Researcher: The target is the bacterial DNA repair protein RadC: MRKMNTLRNVNVVSIQLVKEKSLAYGSKQINSPKDAALIAGEFLVGADREHFVVLCMDTKHNVNALNTVSVGTLNSSLVHPREVFKAAVLANSNSIILIHNHPSGDPTPSREDLEITKRLVEAGSILGIEVMDHVVIGDNGNYVSLKERGEIQPDNVSR

The starting design is a 64-residue minibinder: SLPARRFAALLANLRGSDPLFNEAERLESASILLFAAEEAKDTGSKKLLAEVREAMRLFRRRRR

Backbone model:
Amino acid sequence: MRKMNTLRNVNVVSIQLVKEKSLAYGSKQINSPKDAALIAGEFLVGADREHFVVLCMDTKHNVNALNTVSVGTLNSSLVHPREVFKAAVLANSNSIILIHNHPSGDPTPSREDLEITKRLVEAGSILGIEVMDHVVIGDNGNYVSLKERGEIQPDNVSR
Amino acid sequence: SLPARRFAALLANLRGSDPLFNEAERLESASILLFAAEEAKDTGSKKLLAEVREAMRLFRRRRR
Repeated sequence: MRKMNTLRNVNVVSIQLVKEKSLAYGSKQINSPKDAALIAGEFLVGADREHFVVLCMDTKHNVNALNTVSVGTLNSSLVHPREVFKAAVLANSNSIILIHNHPSGDPTPSREDLEITKRLVEAGSILGIEVMDHVVIGDNGNYVSLKERGEIQPDNVSR
Repeated sequence: SLPARRFAALLANLRGSDPLFNEAERLESASILLFAAEEAKDTGSKKLLAEVREAMRLFRRRRR
């Protein structure tokens, strides 16, 4: 990284997804909220503020992209569907997982977390990009999955 | 309206047999799709909802 990035002024056409870095992550499927929490936990190590992050997944539940949508308290930072789904659409995502951390260490979702989740699930249903879960990361490996708590209804299964 | 016309043009293009989108076309298309999805939510239009979903399916086929 250090020496390769000092080479040239590459004219990056920055209106597309640009890989900022690679996590030490193989072709790993997400089969549980624990899987999502582990990947996001690695990414969010040392974060001193709330980060709202989206995992973009393909039809086989492999994570193809991780995008930070916002930094700062969710109540003071509007998480708008257009911003969340911009990366997801460009990444040709089949589904996404929403993740954010609570720097306090307490992963209990707030009312605002629940309301944001409902808005994003609805937008995902319209776009055909399912919101599979929203995982709130605390400290010491603790997390809460909103799907496991029954706060996310199964997407479009009521055909 | 201008957003509705842009979406109609995008959908017509996607229904054609055109080659893959370049990166600028992908970004513009994504923006148009997201605005149309918001309009479908705001208006409750089932027709627009169905068209947005069709456009998304076709857009996915244009990758690469």

How does it sit on the target?

Modeller: The complexes are computed models, so both the structures and the binding outcomes are predictions, not measurements. The binder presents its second and third helices to a largely helical patch of RadC. From helix 2, L27, A30, L34 and A37 cover a surface that includes target I15, F85, V89, L90 and L127, while binder E38 forms a salt bridge with target R82. Helix 3 adds nonpolar contacts through L49, M56 and F59, and its R53 and R60 hydrogen-bond to the target's backbone.

Researcher: Does the binder mutation A37→W improve binding?

Modeller: No, it is predicted to be a large regression. A37, on helix 2, rests against target L127, and with tryptophan the binder has no reliable placement. The bulky indole probably cannot fit where a methyl group sits.

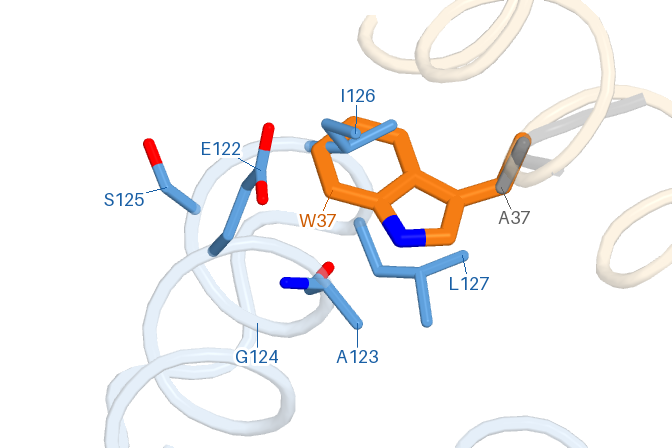
A37→W near target I126 and L127, with the old side chain gray, the new one orange and target residues blue. Here and below, any dashes link polar atoms that lie close in one sampled model; the text counts only contacts that most of the models share.

Researcher: What is the net effect of F35→Y/R53→H?

Modeller: A large predicted loss. F35 on helix 2 lies against target R82, and R53 on helix 3 hydrogen-bonds to the backbone of target S125. The variant has no convincing bound arrangement. Histidine may be too short for that bond, but tyrosine's added hydroxyl could also be responsible.

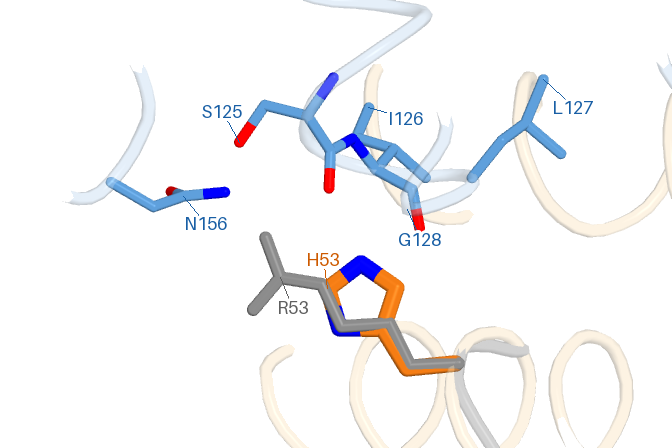
R53→H near target S125, I126 and G128.

Researcher: Would R26→Y/V52→F strengthen the grip?

Modeller: No, the modelled grip is much weaker. R26 on helix 2 hydrogen-bonds to the backbone of target L90, while V52 on helix 3 only grazes target I126 and L127. With both aromatics, the docking becomes uncertain. A lost hydrogen bond and crowding are both plausible causes.

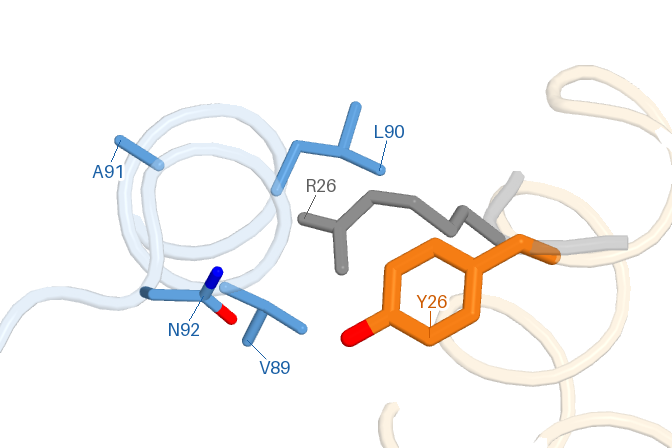
R26→Y near target V89, L90 and N92.

Researcher: Is the A30→G/R63→V variant an improvement?

Modeller: No, a severe regression is predicted. A30 on helix 2 nestles against target V89 and L90, and R63, at the end of helix 3, touches target N92. No dependable complex emerges for the variant. Glycine removes a packing methyl and tends to loosen helices, though valine is also a poor helix former.

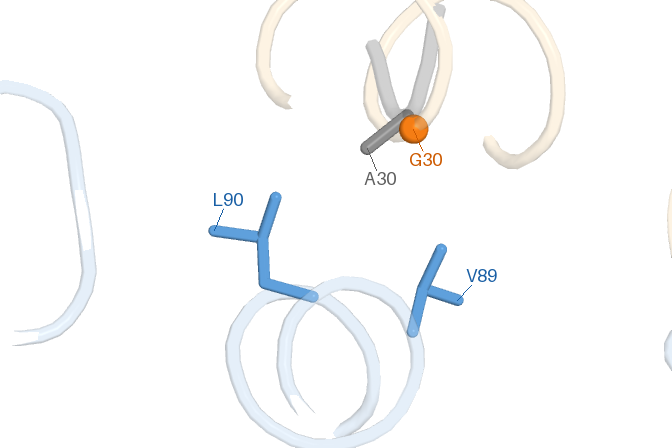
A30→G beside target V89 and L90.

Researcher: What does L34→Q do to binding overall?

Modeller: It brings a large computed loss. L34 sits midway along helix 2, against target F85, K86 and L127. Glutamine leaves the binding mode unresolved, probably because its amide is costly to bury on this mostly greasy surface.

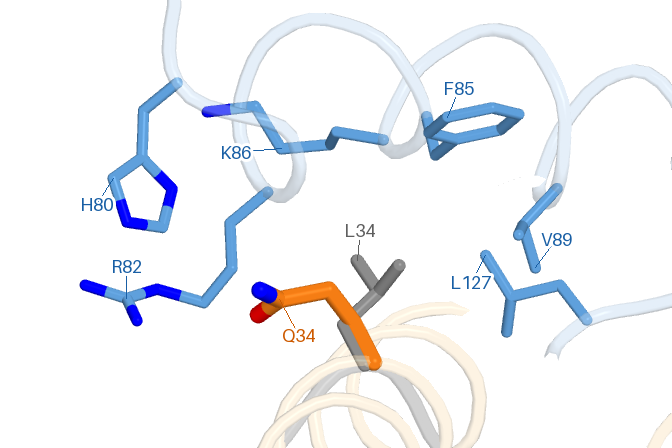
L34→Q among target F85, K86, V89 and L127.

Researcher: Would A24→K tighten the binder's hold?

Modeller: No, predicted binding stays roughly where it is. Neither alanine nor lysine at this helix 2 position keeps a lasting contact with RadC, which may explain the tolerance. Binder M56 loses touch with target I129 at no evident cost. The starting design remains the current lead.

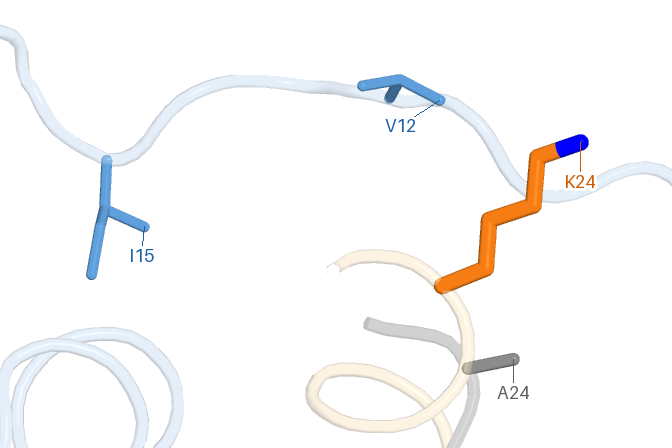
A24→K with target V12 and I15.

Researcher: Does A30→L/R60→Q improve on the current lead?

Modeller: No, it is predicted to bind far worse. Binder A30 fits against target V89 and L90, and R60 on helix 3 hydrogen-bonds to the backbones of target S93 and G128. The variant cannot be placed with confidence. Leucine may overfill a tight space, or glutamine may fall short of those loops.

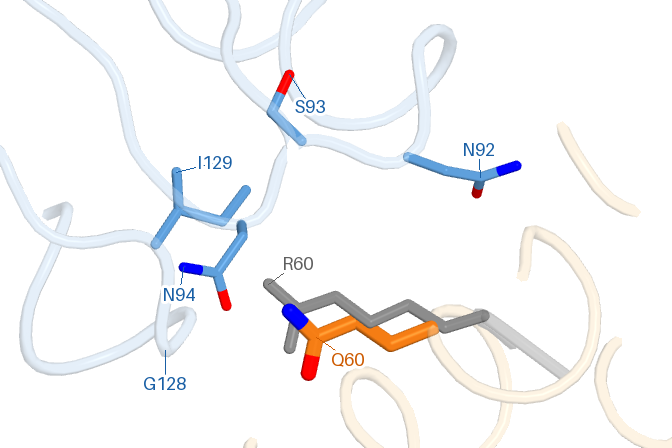
R60→Q near target N92, S93 and G128.

Researcher: What is the net result of L34→Y?

Modeller: A heavy loss in predicted binding. Leucine's fit against target F85, K86 and L127 gives way to an ill-defined complex. Taken with glutamine, tyrosine suggests that this site is sensitive to polarity, shape or both.

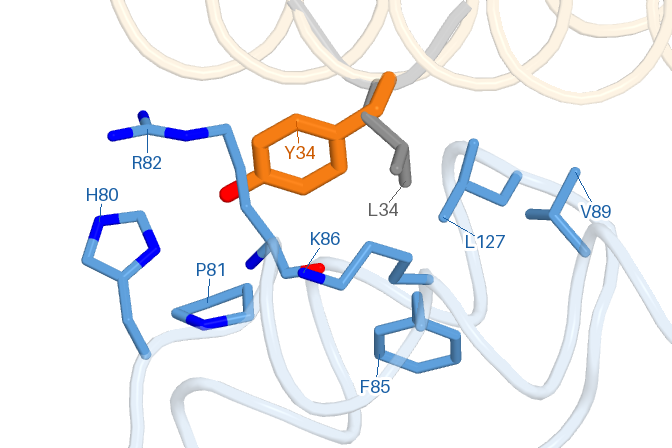
L34→Y among target R82, F85, K86 and L127.

Researcher: Would K41→L give a stronger grip?

Modeller: Yes, the predicted grip is much stronger. K41 on helix 2 leans on target I126, whereas leucine also meets target R119 and E122. It probably suits the nonpolar surface made by isoleucine and the carbon stems of those charged side chains.

The binder also shifts. Its D42 gains a salt bridge with target R119, its L34 reaches target V89, and its V52 settles onto target I126. In exchange, binder A30 leaves target V89, and binder R60 loses its bond to target G128. This variant becomes the current lead.

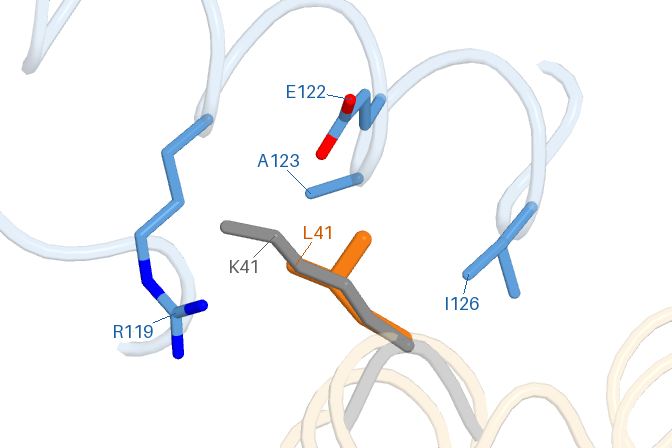
K41→L beside target R119, E122, A123 and I126.

Researcher: With L41 in place, is L34→M/A40→M an improvement?

Modeller: No, the prediction is a large regression. Binder L34 now contacts target R82, F85, K86, V89 and L127, while A40, also on helix 2, just brushes target I126. The variant finds no clear seat. Flexible methionine may fill leucine's site poorly, or it may be too large at position 40.

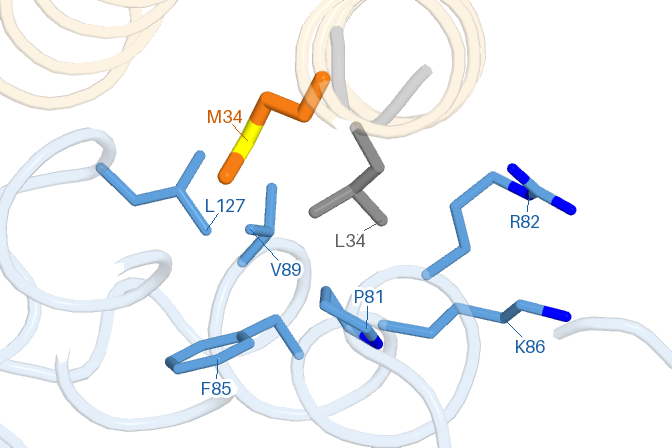
L34→M among target R82, F85, K86, V89 and L127.

Researcher: What is the net effect of putting R60→L into the current lead?

Modeller: A large loss in modelled binding. Arginine hydrogen-bonds to the backbone of target S93, whereas leucine rests on target N92 and the binder moves. Leucine's side chain cannot donate a hydrogen bond, and the new packing apparently does not compensate.

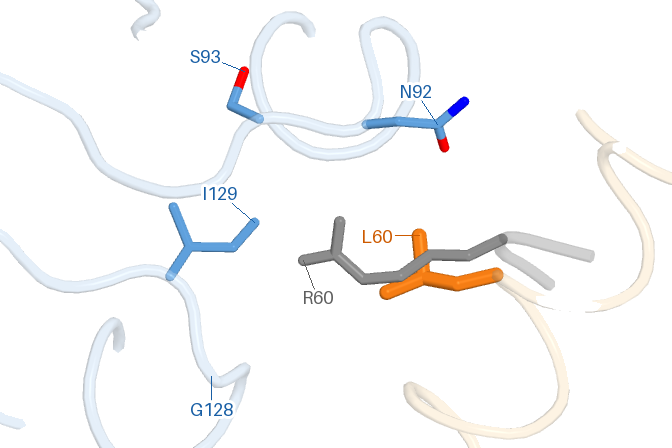
R60→L near target N92, S93 and G128.

Researcher: Would M56→E make the binder hold more firmly?

Modeller: No, the hold is expected to be far weaker. M56 on helix 3 lies across target V89 and L127, and glutamate yields no trustworthy docking. Burying a negative charge against these hydrocarbon side chains is the likely penalty.

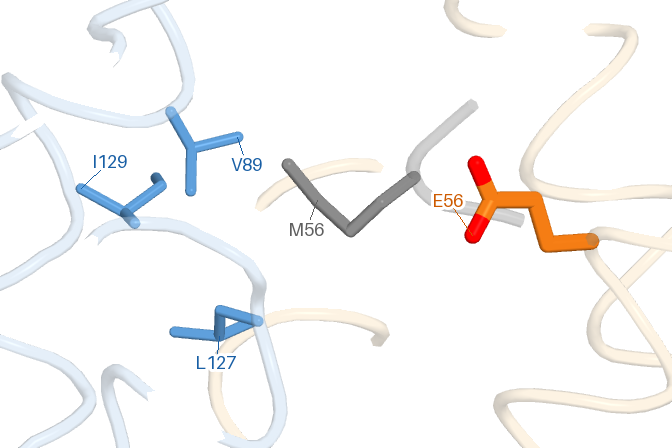
M56→E near target V89, L127 and I129.

Researcher: Does K46→R/R63→I represent an improvement?

Modeller: Yes, predicted binding improves. Both positions are on helix 3. Residue 46 has no persistent target contact before or after, and isoleucine at 63 touches target N92 as arginine does. Binder R60 regains its bond to the backbone of target G128, while binder R26 loses its bond to target L90. That trade does not clearly explain the gain, and neither mutation can be credited alone. Both join L41 in the current lead.

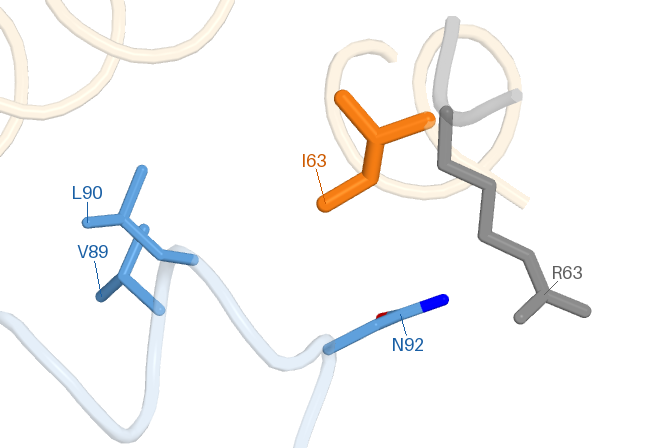
R63→I near target V89, L90 and N92.

Researcher: How does binding change overall with R26→F?

Modeller: It falls sharply in the prediction. Binder R26 still lies against target L90, and phenylalanine keeps that contact while adding target L7. The contacts therefore do not explain the loss. Arginine's charge or flexibility may matter here.

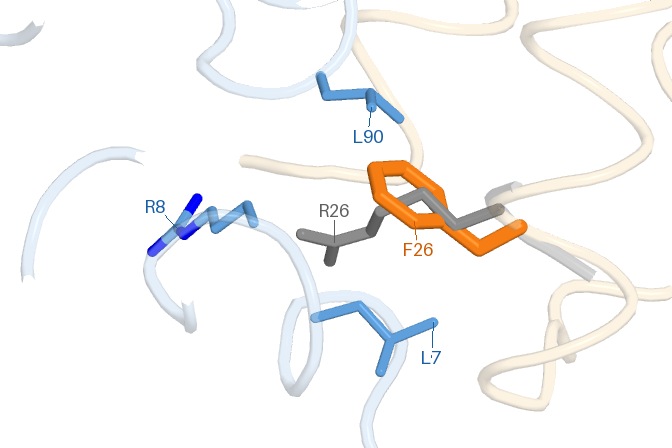
R26→F near target L7, R8 and L90.

Researcher: Would L34→E/A37→I strengthen the hold on RadC?

Modeller: No, it greatly weakens the computed grip. Binder L34 occupies the patch around target F85, V89 and L127, and binder A37 also meets that last residue. The variant has no well-defined position on the target. A buried charge at 34 or crowding at 37 would each fit the earlier single mutations.

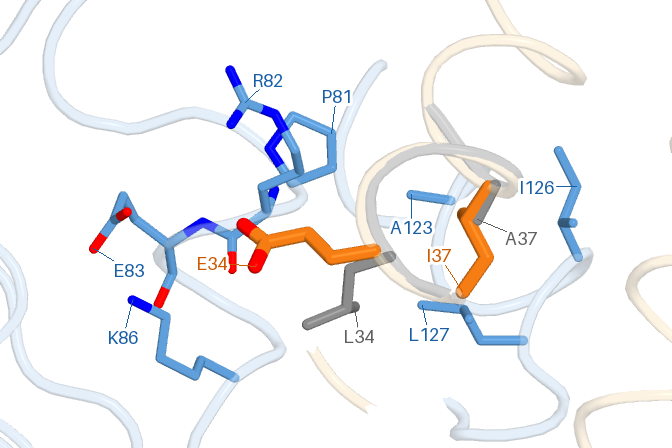
L34→E/A37→I near target R82, K86, I126 and L127.

Researcher: Is L49→I an improvement on the current lead?

Modeller: Yes, it is predicted to bind better, and the mutation is kept. Both side chains contact target I126 from helix 3. The variant also picks up packing between binder M56 and target V89, a contact seen in earlier designs. Isoleucine's different branching may seat the helix more snugly, though the contacts say little about why.

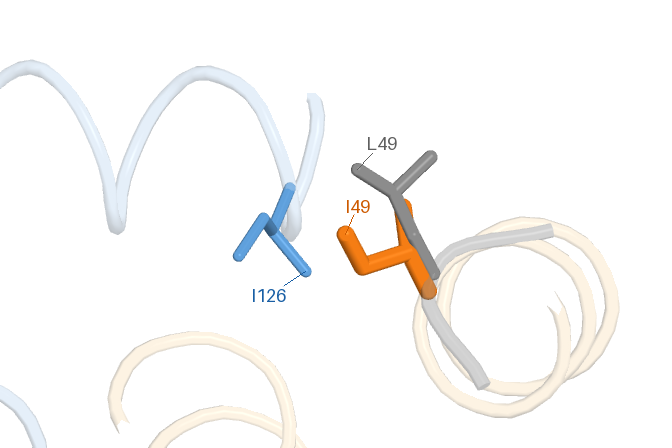
L49→I beside target I126.

Researcher: Which design comes out best overall?

Modeller: The one carrying K41→L/K46→R/L49→I/R63→I, which has a confidently modelled interface and is predicted to bind far better than the start. Its sequence is: SLPARRFAALLANLRGSDPLFNEAERLESASILLFAAEEALDTGSRKLIAEVREAMRLFRRRIR

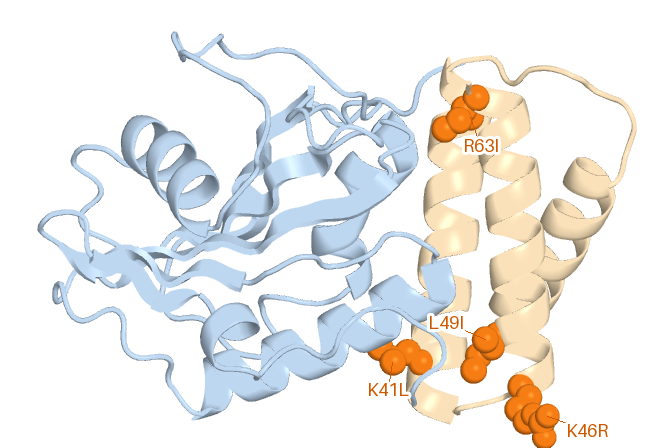
The whole final complex, with the target pale blue, the binder pale orange and side chains that differ from the start as orange spheres.

Researcher: What does this target want from a binder?

Modeller: The predictions favor a closely fitted nonpolar core. On the binder, that means leucine at 34 and methionine at 56 over target V89 and L127, with small alanines at 30 and 37, although position 30 is never varied alone. Around target I126, they prefer leucine to lysine at binder position 41 and isoleucine to leucine at 49.

Around that core, they favor long polar side chains: binder R53 and R60 to reach the target's backbone, and binder E38 and D42 to pair with target R82 and R119. The case for those acids rests on modelled contacts alone. Binder R26 is best retained, and R46 and I63 are supported only as a pair.

The models argue against polar or aromatic replacements at binder position 34, a negative charge at 56, bulk at 37, an aromatic ring at 26, and trading R60's hydrogen bonds for nonpolar packing.